# Mutations in a nanobody designed against a bacterial tRNA-binding protein

The nanobody covers a surface of strands and loops on a bacterial tRNA-binding protein, where hydrophobic patches lie among polar and charged side chains. All structures and binding outcomes described here are computational predictions, and none has been measured.

Target sequence: MASIDDFQALDIRAGTITASKDFPEAVKPAYQLWIDFGEALGQKKSSAQLTDLYTKEELIGKQVLAVVNFPDRQIAGFRSEVLVLGLYSENGVVLIQPDKQIYNGSKLG

Starting nanobody: QVQLVESGGGLVQPGGSLRLSCAASGFLLSEHGMYWVRQAPGKGPEWLSHMGLSGKYKKYTDSVKGRFTISRDNAKNTLYLQMNSLKPDDTAVYYCVAQVTLDPDFDYWGQGTQVTVSS

Co-folded model of the target and the binder:
């Protein structure tokens, strides 16, 4: 059973994808993403397995939610700094987005 | 505790067939994206096949399309890879992989099963 402290332990923020690239070194199909989380947090990088439902071009400009308080991870020489959140569908991962446009860095509560 | 255990590997002649099994415990295969990945000696890992949640969505890398078939048995919580028309280039350790986040660093991997194709 989870507690309110478990929920508070995750720092989840909204950000806007500013760039995306193919990630050919990844074992499973993935993109490299650059995401703007506003002035305080700045730009962060993530690897994300989104290739089934999204082109890398259509991702640019989308707002996403991400966990920003995990230790950085090295994935095939790429430093992944945040964990982008999504939902598993039959045909691939569907992104979670704010319902309305919001300032980058806004905290999930 | 989450665990993936592959079995069914072995030595086979070119043109032969093998069926690999991946038994899962601690979670339901039907709740995660499931993959087969292989790693040949001296090479990096290569994804081969992906099965979606319902088991109807199946995807294959080009090098195995038409020869390998992914399937599962929900009652046994077991994933399968049927490998036909095996070639020496298919020699590798084969891994079952479960995706639990969008970040592959958090994927669960089995210990692998060796497949050797030689005459």
């Amino acid at each position: 059973m989870a507690s309110i402290d478990d929920f508070q332990a995750l720092d989840i923020r909204a950000g806007t994808i500013t760039a995306s690239k193919d990630f050919p070194e990844a074992v499973k199909p993935a993109y490299q993403l650059w995401i703007d989380f506003g002035e305080a947090l700045g730009q962060k990088k993530s690897s994300a397995q989104l290739t089934d439902l999204y082109t890398k071009e259509e991702l640019i400009g989308k707002q996403v939610l991400a966990v920003v308080n995990f230790p950085d991870r090295q994935i095939a020489g790429f430093r992944s700094e945040v964990l982008v959140l999504g939902l598993y569908s039959e045909n691939g991962v569907v992104l979670i987005q704010p319902d309305k446009q919001i300032y980058n860095g806004s905290k999930l509560g | 505790q989450v665990q993936l255990v592959e079995s069914g590997g072995g030595l086979v002649q070119p043109g032969g067939s093998l069926r690999l099994s991946c038994a899962a415990s601690g979670f339901l295969l039907s709740e995660h994206g499931m993959y087969w990945v292989r790693q040949a000696p001296g090479k990096g890992p290569e994804w081969l096949s992906h099965m979606g949640l319902s088991g109807k969505y199946k995807k294959y890398t080009d090098s195995v399309k038409g020869r390998f078939t992914i399937s599962r048995d929900n009652a046994k919580n077991t994933l399968y890879l049927q490998m036909n028309s095996l070639k020496p280039d298919d020699t590798a350790v084969y891994y079952c992989v479960a995706q639990v986040t969008l970040d592959p660093d958090f994927d669960y991997w089995g210990q692998g099963t060796q497949v050797t194709v030689s005459s």

Residues are numbered sequentially along each chain, not by an antibody scheme. The binder's CDR3 loop lies across target residues that include Gln49, Arg73, Ile75 and Leu83 to Tyr88. CDR2 faces target Asp52 and the loop around Glu90, while CDR1 and the framework meet target Val27 to Pro29. Each variant is made from, and compared with, the incumbent, meaning the best design so far. Mutations are always in the binder.

## Pro104Glu

Pro104 in CDR3 rests against target Gln49 and Ile75. The predicted verdict on Pro104Glu is an improvement, and the variant becomes the incumbent. Glu104 still touches Ile75, reaches target Ala26 and Val27, and hydrogen-bonds to the backbone of Val27 and Lys28. A carboxylate suits exposed backbone NH groups, which probably explains the gain.

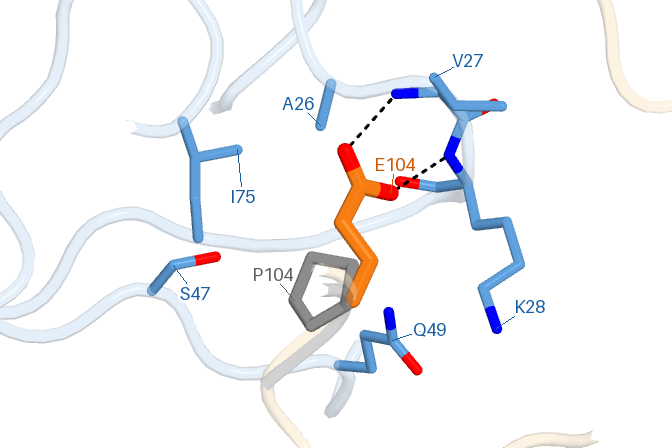
Pro104Glu beside target Ala26, Val27, Lys28 and Ile75, with the old side chain in gray, the new one in orange and target residues in blue. Here and below, any dashes link polar atoms that lie close in one sampled model; the description keeps to bonds found in a majority of the models.

## Tyr57Phe

Tyr57 in CDR2 lies against target Glu90 and hydrogen-bonds to it through its own backbone. The binder bearing Tyr57Phe is predicted to engage the target as tightly as the incumbent, which stays. Phe57 contacts target Asp52, Glu90 and Asn91, so the ring seems sufficient without its hydroxyl.

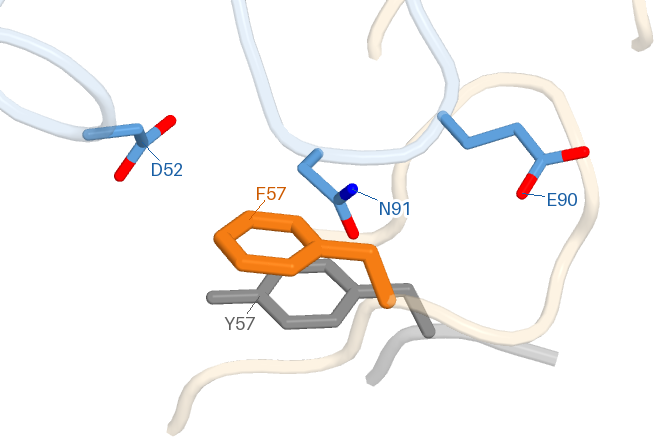
Tyr57Phe with target Asp52, Glu90 and Asn91.

## Leu53Ile

Leu53 in CDR2 leans on target Tyr88. In a word, the computed effect of Leu53Ile is neutral, and it is not kept. Ile53 touches the same ring, suggesting that this contact tolerates different branching.

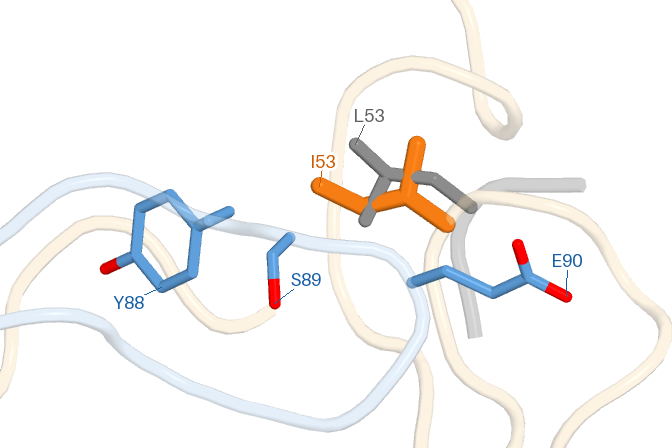
Leu53Ile with target Tyr88, Ser89 and Glu90.

## Asp103Glu/Asp105Ala

In CDR3, Asp103 forms a salt bridge with target Arg73 and a hydrogen bond with Ser80, while Asp105 lies against Arg73 and Ile75. After Asp103Glu/Asp105Ala, the binder is predicted to bind far more tightly, and both mutations are carried forward.

Glu103 preserves the aspartate's interactions and adds a hydrogen bond to target Ser47 and contact with Ile75. Ala105 still meets Arg73 and Ile75. Longer reach at 103 may help, as may removing a charge from an acidic loop beside hydrophobic Ile75, but their contributions cannot be separated.

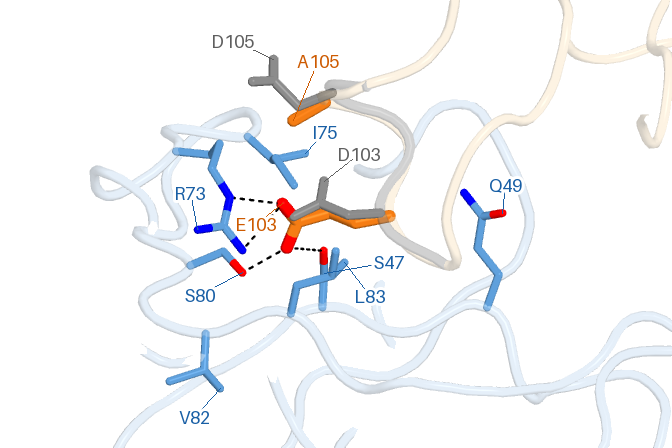
Asp103Glu/Asp105Ala with target Ser47, Arg73, Ile75 and Ser80.

## Leu53Ile/Ser54Arg

Leu53 contacts target Tyr88, and its CDR2 neighbor Ser54 only grazes target Glu90. The sequence containing Leu53Ile/Ser54Arg binds with unchanged strength in the prediction, so the incumbent stands. Ile53 adds contact with target Ser89. Arg54 lies against Glu90 and bonds to it through the binder's backbone, but the opposite charges form no salt bridge. Binder Tyr57 loses a hydrogen bond to target Asp52, perhaps offsetting the gains.

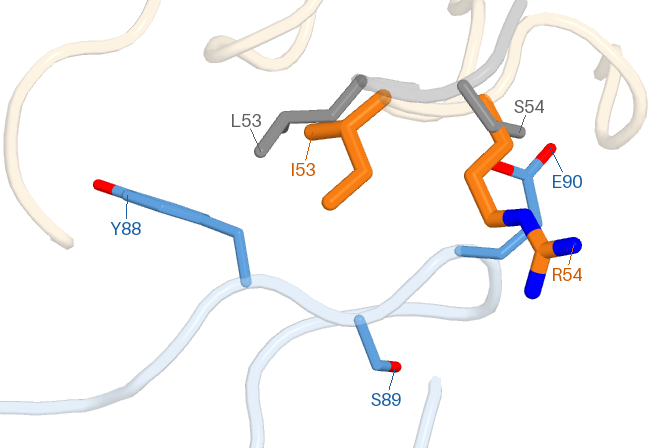
Leu53Ile/Ser54Arg with target Tyr88, Ser89 and Glu90.

## Glu103Asp/Glu104Pro

Glu103 engages target Ser47, Arg73, Ile75 and Ser80, and Glu104 holds the backbone of target Val27 and Lys28. With Glu103Asp/Glu104Pro, the binder is expected to bind less tightly, and the pair is dropped. Asp103 retains the polar interactions but loses Ile75, while Pro104 falls back on target Gln49 and Ile75. The lost backbone bonds are a plausible cause, although the shorter acid may contribute.

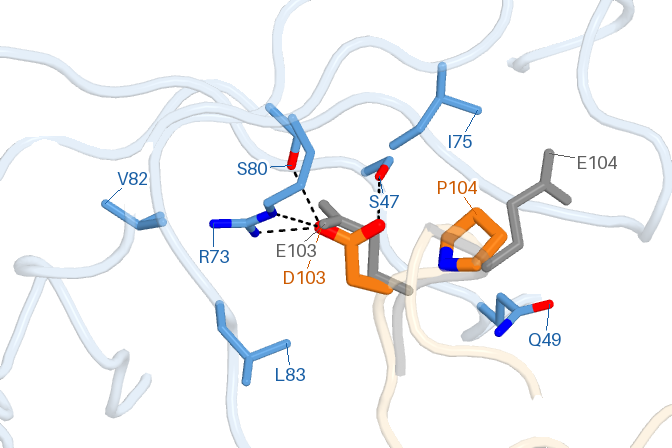
Glu103Asp/Glu104Pro with target Ser47, Gln49, Arg73, Ile75 and Ser80.

## Glu104Met

Glu104 touches target Ala26, Val27 and Ile75 alongside its hydrogen bonds to the target backbone. For Glu104Met, the predicted call is worse, and glutamate stays. Met104 contacts target Ala26, Lys28, Gln49 and Ile75 without hydrogen bonding. Since methionine is similar in length, the loss points to the carboxylate as the useful feature.

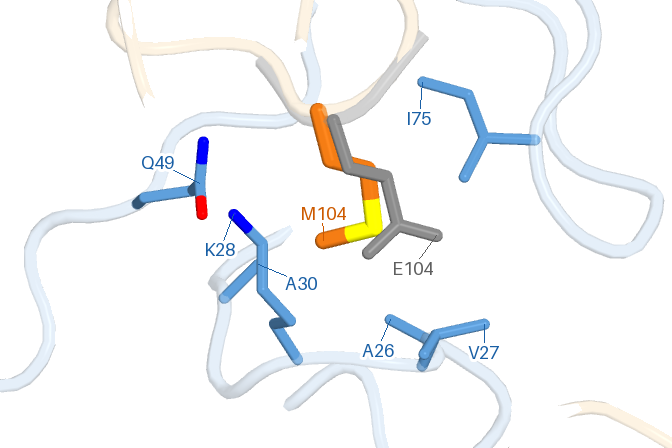
Glu104Met with target Ala26, Val27, Lys28, Gln49 and Ile75.

## Leu102Thr

Leu102 in CDR3 sits against target Val84, Leu85, Gly86, Tyr88 and Val93, with a backbone-to-backbone hydrogen bond to Gln49. The binder bearing Leu102Thr matches the incumbent in modelled affinity and does not replace it. Thr102 keeps the Gln49 bond and packs only on Val84, but gains hydrogen bonds to the Val84 backbone and, through its own backbone, to Tyr88. These may compensate for the reduced hydrophobic contact.

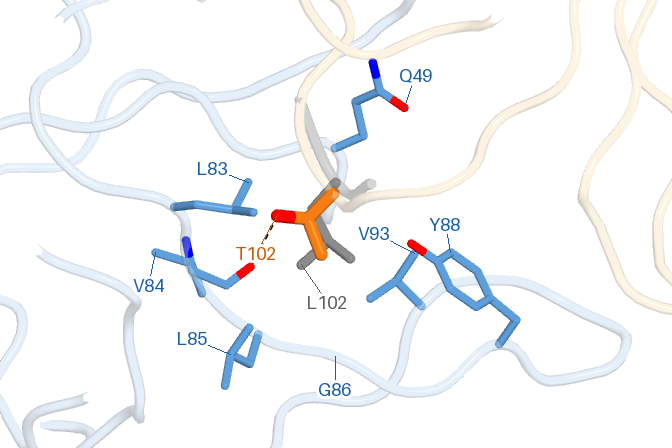
Leu102Thr with target Gln49, Val84, Gly86, Tyr88 and Val93.

## Leu102Ile

Leu102 again starts in the largely hydrophobic site between target Val84 and Val93. Leu102Ile is best summed up as neutral in the prediction, and leucine remains. Ile102 contacts target Ala48, Val84, Tyr88 and Val93. The backbone bond to target Gln49 persists with leucine, threonine and isoleucine, and may matter more than exact side-chain shape.

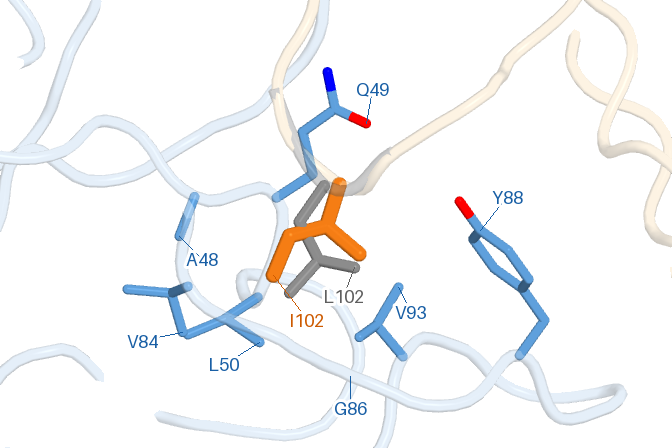
Leu102Ile with target Ala48, Gln49, Val84, Tyr88 and Val93.

## Tyr35Gly/Leu102Thr

Tyr35 in CDR1 rests on target Lys28, and Leu102 occupies the site by target Val84. After Tyr35Gly/Leu102Thr, the binder is predicted to bind far more loosely, and the variant is discarded.

Thr102 bonds much as it did alone, whereas Gly35 makes no lasting contact. In the framework, binder Val37 loses target Val27, and binder Trp47 shifts from target Pro29 to Lys28. Because Leu102Thr alone is neutral, the likely cause is removal of the tyrosine, which appears to support this side of the interface.

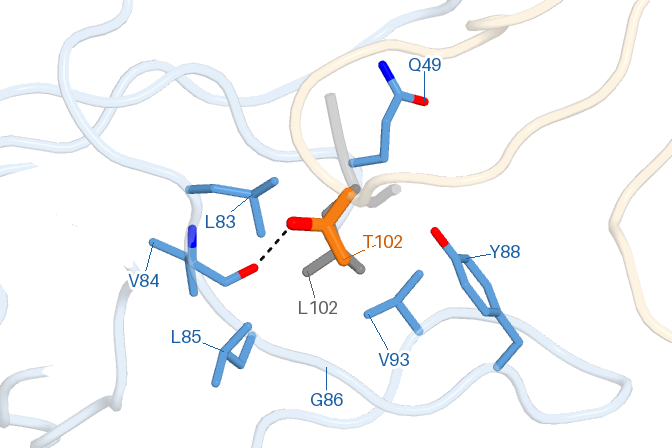
Leu102Thr, one mutation of the pair, with target Gln49, Val84, Tyr88 and Val93.

## Leu53Val/Glu104Pro

Leu53 meets target Tyr88, and Glu104 bonds to the backbone of target Val27 and Lys28. The sequence containing Leu53Val/Glu104Pro has weaker computed binding and is set aside. Val53 contacts Tyr88 and Ser89, while Pro104 touches target Ser47, Gln49 and Ile75 without the glutamate's bonds. The earlier comparison of proline with glutamate implicates position 104, though valine is not tested alone.

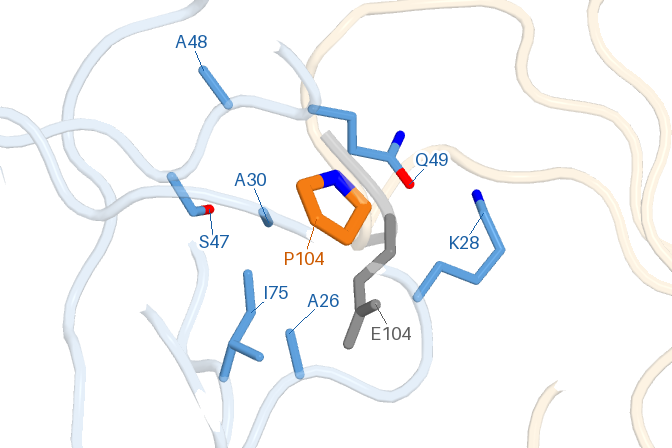
Glu104Pro, one mutation of the pair, with target Ser47, Gln49 and Ile75.

## Gly33Leu/Ser54Arg

Gly33 in CDR1 has no consistent target contact, and Ser54 only brushes target Glu90. With Gly33Leu/Ser54Arg, the binder is expected to bind more tightly, and this variant becomes the incumbent.

Leu33 settles against target Tyr88 and Gly92, and the backbones of binder Leu53 and Arg54 hydrogen-bond to Glu90. Binder His50 gains a hydrogen bond to target Asp52 as Lys59 loses its salt bridge there. Ser54Arg brought no gain when paired with Leu53Ile, so the new hydrophobic contact at 33 is the likelier contributor, but it is not isolated.

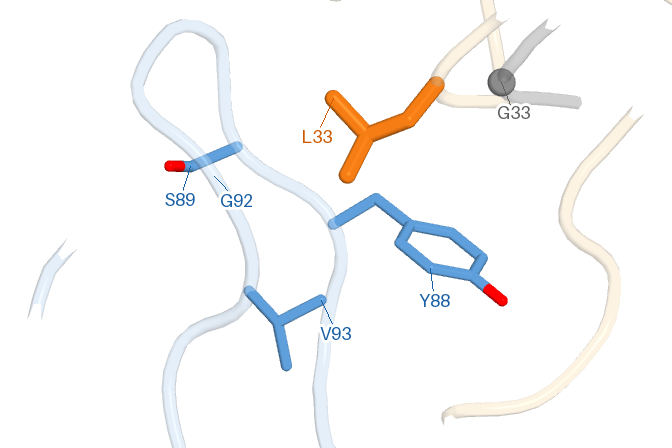
Gly33Leu, one mutation of the pair, with target Tyr88, Ser89, Gly92 and Val93.

## Leu53Gly/Lys59Arg

Leu53 now contacts target Tyr88 and Ser89 and makes a backbone hydrogen bond to Glu90, while Lys59 in CDR2 scarcely reaches target Asp52. The prediction for Leu53Gly/Lys59Arg is a step down, and neither mutation is kept. Gly53 only skims Glu90, and Arg59 stays marginal at Asp52. Losing the side chain against Tyr88 is the more evident explanation, though the two changes are not separated.

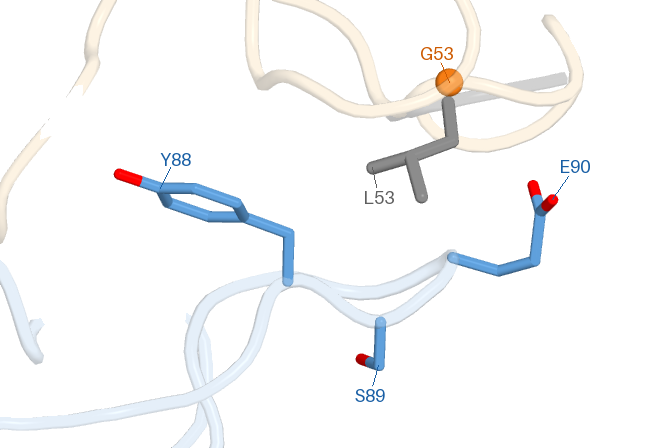
Leu53Gly, one mutation of the pair, with target Tyr88, Ser89 and Glu90.

## Glu103Leu

Glu103 pairs with target Arg73, hydrogen-bonds to Ser47 and Ser80, and touches Ile75. The binder bearing Glu103Leu is predicted to hold the target less tightly than the incumbent, which remains. Leu103 contacts target Ser47, Ile75 and Leu83. Hydrophobic contact apparently cannot replace the salt bridge and hydrogen bonds.

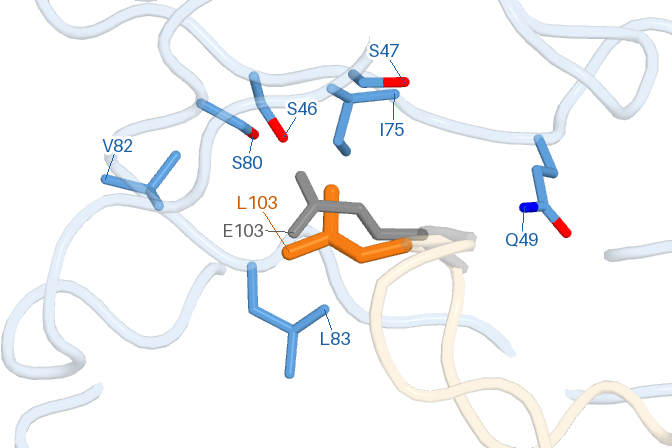
Glu103Leu with target Ser47, Ile75, Ser80 and Leu83.

## Leu102Ile/Glu103Trp

Leu102 lies against target Val84 to Gly86 and Val93, and Glu103 links target Arg73, Ser47 and Ser80. In short, Leu102Ile/Glu103Trp is computed to be far worse, and it is rejected.

Ile102 retains the backbone bond to target Gln49. Trp103 spreads over target Phe70, Arg73, Ser80, Val82 and Leu83, hydrogen-bonding to Ser80 and the Val82 backbone. However, the salt bridge is gone, and binder Phe106 loses Phe70 and Leu83. Leu102Ile was neutral in an earlier incumbent, so the bulky, uncharged tryptophan is probably responsible.

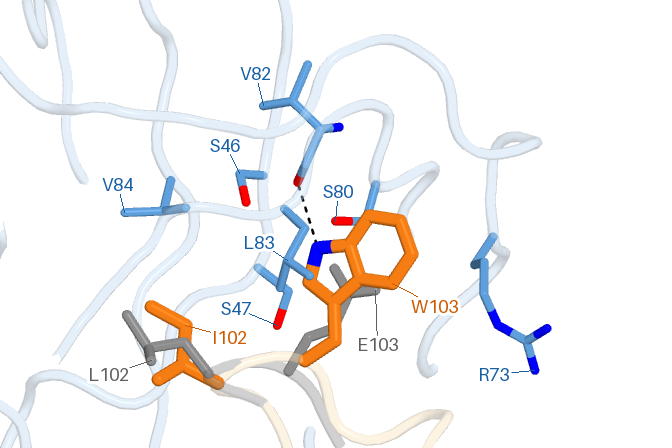
Leu102Ile/Glu103Trp with target Arg73, Ser80, Val82, Leu83 and Val84.

## Val100Tyr/Glu103Asn

Val100 in CDR3 makes a backbone hydrogen bond to target Tyr88, and Glu103 engages target Ser47, Arg73, Ile75 and Ser80. After Val100Tyr/Glu103Asn, predicted binding is far looser, so the incumbent holds. Tyr100 preserves the backbone bond, while Asn103 keeps only the bond to Ser80. This fits a need for charge and reach at 103, although the larger residue at 100 may also carry a cost.

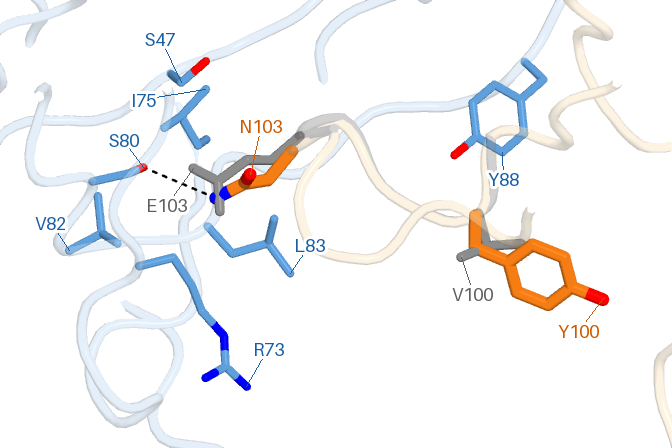
Val100Tyr/Glu103Asn with target Ser47, Arg73, Ser80 and Tyr88.

## His50Asn/Glu104Tyr

His50 in CDR2 touches and hydrogen-bonds to target Asp52, and Glu104 grips the backbone of target Val27 and Lys28. The sequence containing His50Asn/Glu104Tyr binds far more weakly in the model and is not adopted. Asn50 keeps only the hydrogen bond. Tyr104 retains contact with target Ala26, Val27 and Ile75 and the bond to Val27, but not that to Lys28. A phenol may substitute poorly for the carboxylate, yet these modest contact changes do not fully explain so large a drop.

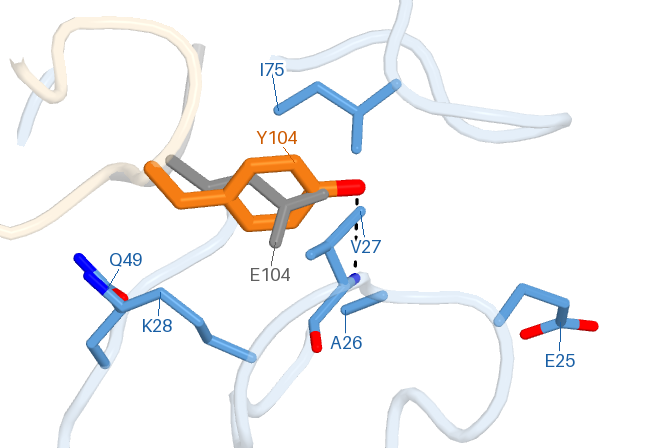
Glu104Tyr, one mutation of the pair, with target Ala26, Val27, Lys28 and Ile75.

## Glu104His

Glu104 spans the gap between target Ile75 and the loop from Ala26 to Lys28. With Glu104His, the binder is expected to bind less tightly, and glutamate is retained. His104 touches only Ile75, suggesting that polarity is not enough without a group that fits the loop's backbone.

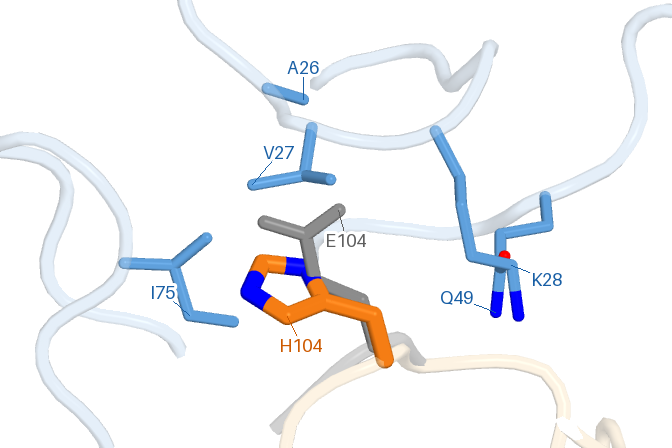
Glu104His with target Ala26, Val27, Lys28 and Ile75.

## Gly52Glu

Binder Gly52 in CDR2 makes only fleeting contact with target Glu90. The computed verdict on Gly52Glu is unfavorable, and glycine stays. Glu52 presses against Glu90, the backbone bonds from binder Leu53 and Arg54 to that residue disappear, and binder Leu33 loses target Gly92. Charge repulsion, crowding or both probably disturb the fit.

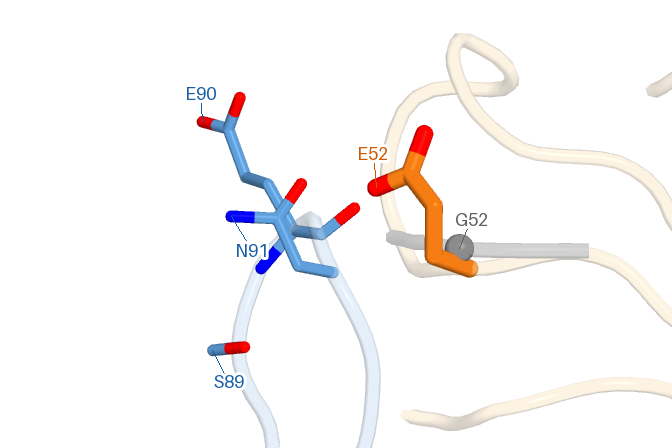
Gly52Glu with target Ser89, Glu90 and Asn91.

## The resulting design

The best design overall carries Gly33Leu/Ser54Arg/Asp103Glu/Pro104Glu/Asp105Ala. It is predicted to bind far better than the starting nanobody, with a confidently modelled interface.

Final nanobody: QVQLVESGGGLVQPGGSLRLSCAASGFLLSEHLMYWVRQAPGKGPEWLSHMGLRGKYKKYTDSVKGRFTISRDNAKNTLYLQMNSLKPDDTAVYYCVAQVTLEEAFDYWGQGTQVTVSS

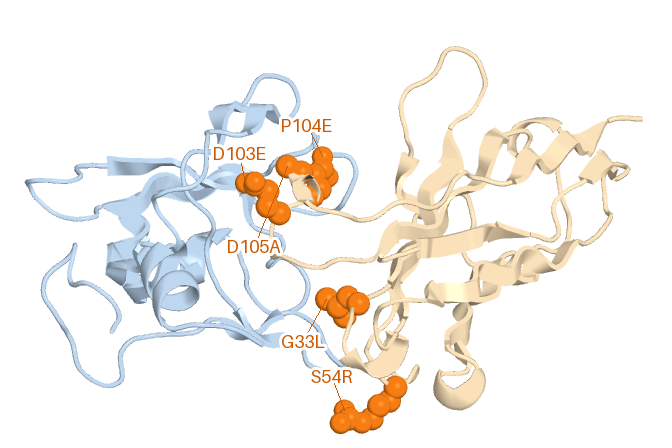
The whole final complex, with the target in pale blue, the binder in pale orange and the side chains that differ from the start as orange spheres.

## What the target asks of a binder

The predictions favor two adjacent glutamates in CDR3. Glu103 pairs with target Arg73 and reaches Ser47 and Ser80, while Glu104 bonds to the backbone of target Val27 and Lys28. Alanine at 105 accompanies them, though its own contribution is unresolved. Position 102 accepts leucine, isoleucine or threonine, each preserving the backbone bond to target Gln49.

Around this core, the models favor Tyr35 against target Lys28 and aliphatic side chains at 33 and 53 against target Tyr88, with the case for Leu33 resting on a paired mutation. Position 57 accepts tyrosine or phenylalanine. Target Glu90 is held largely by the CDR2 backbone, and Arg54 shows no demonstrated benefit from its charge.

The predictions argue against uncharged replacements at 103 or 104, even ones that add hydrophobic contact. They also disfavor variants with glycine at 35 or 53, and a glutamate at binder position 52, next to target Glu90.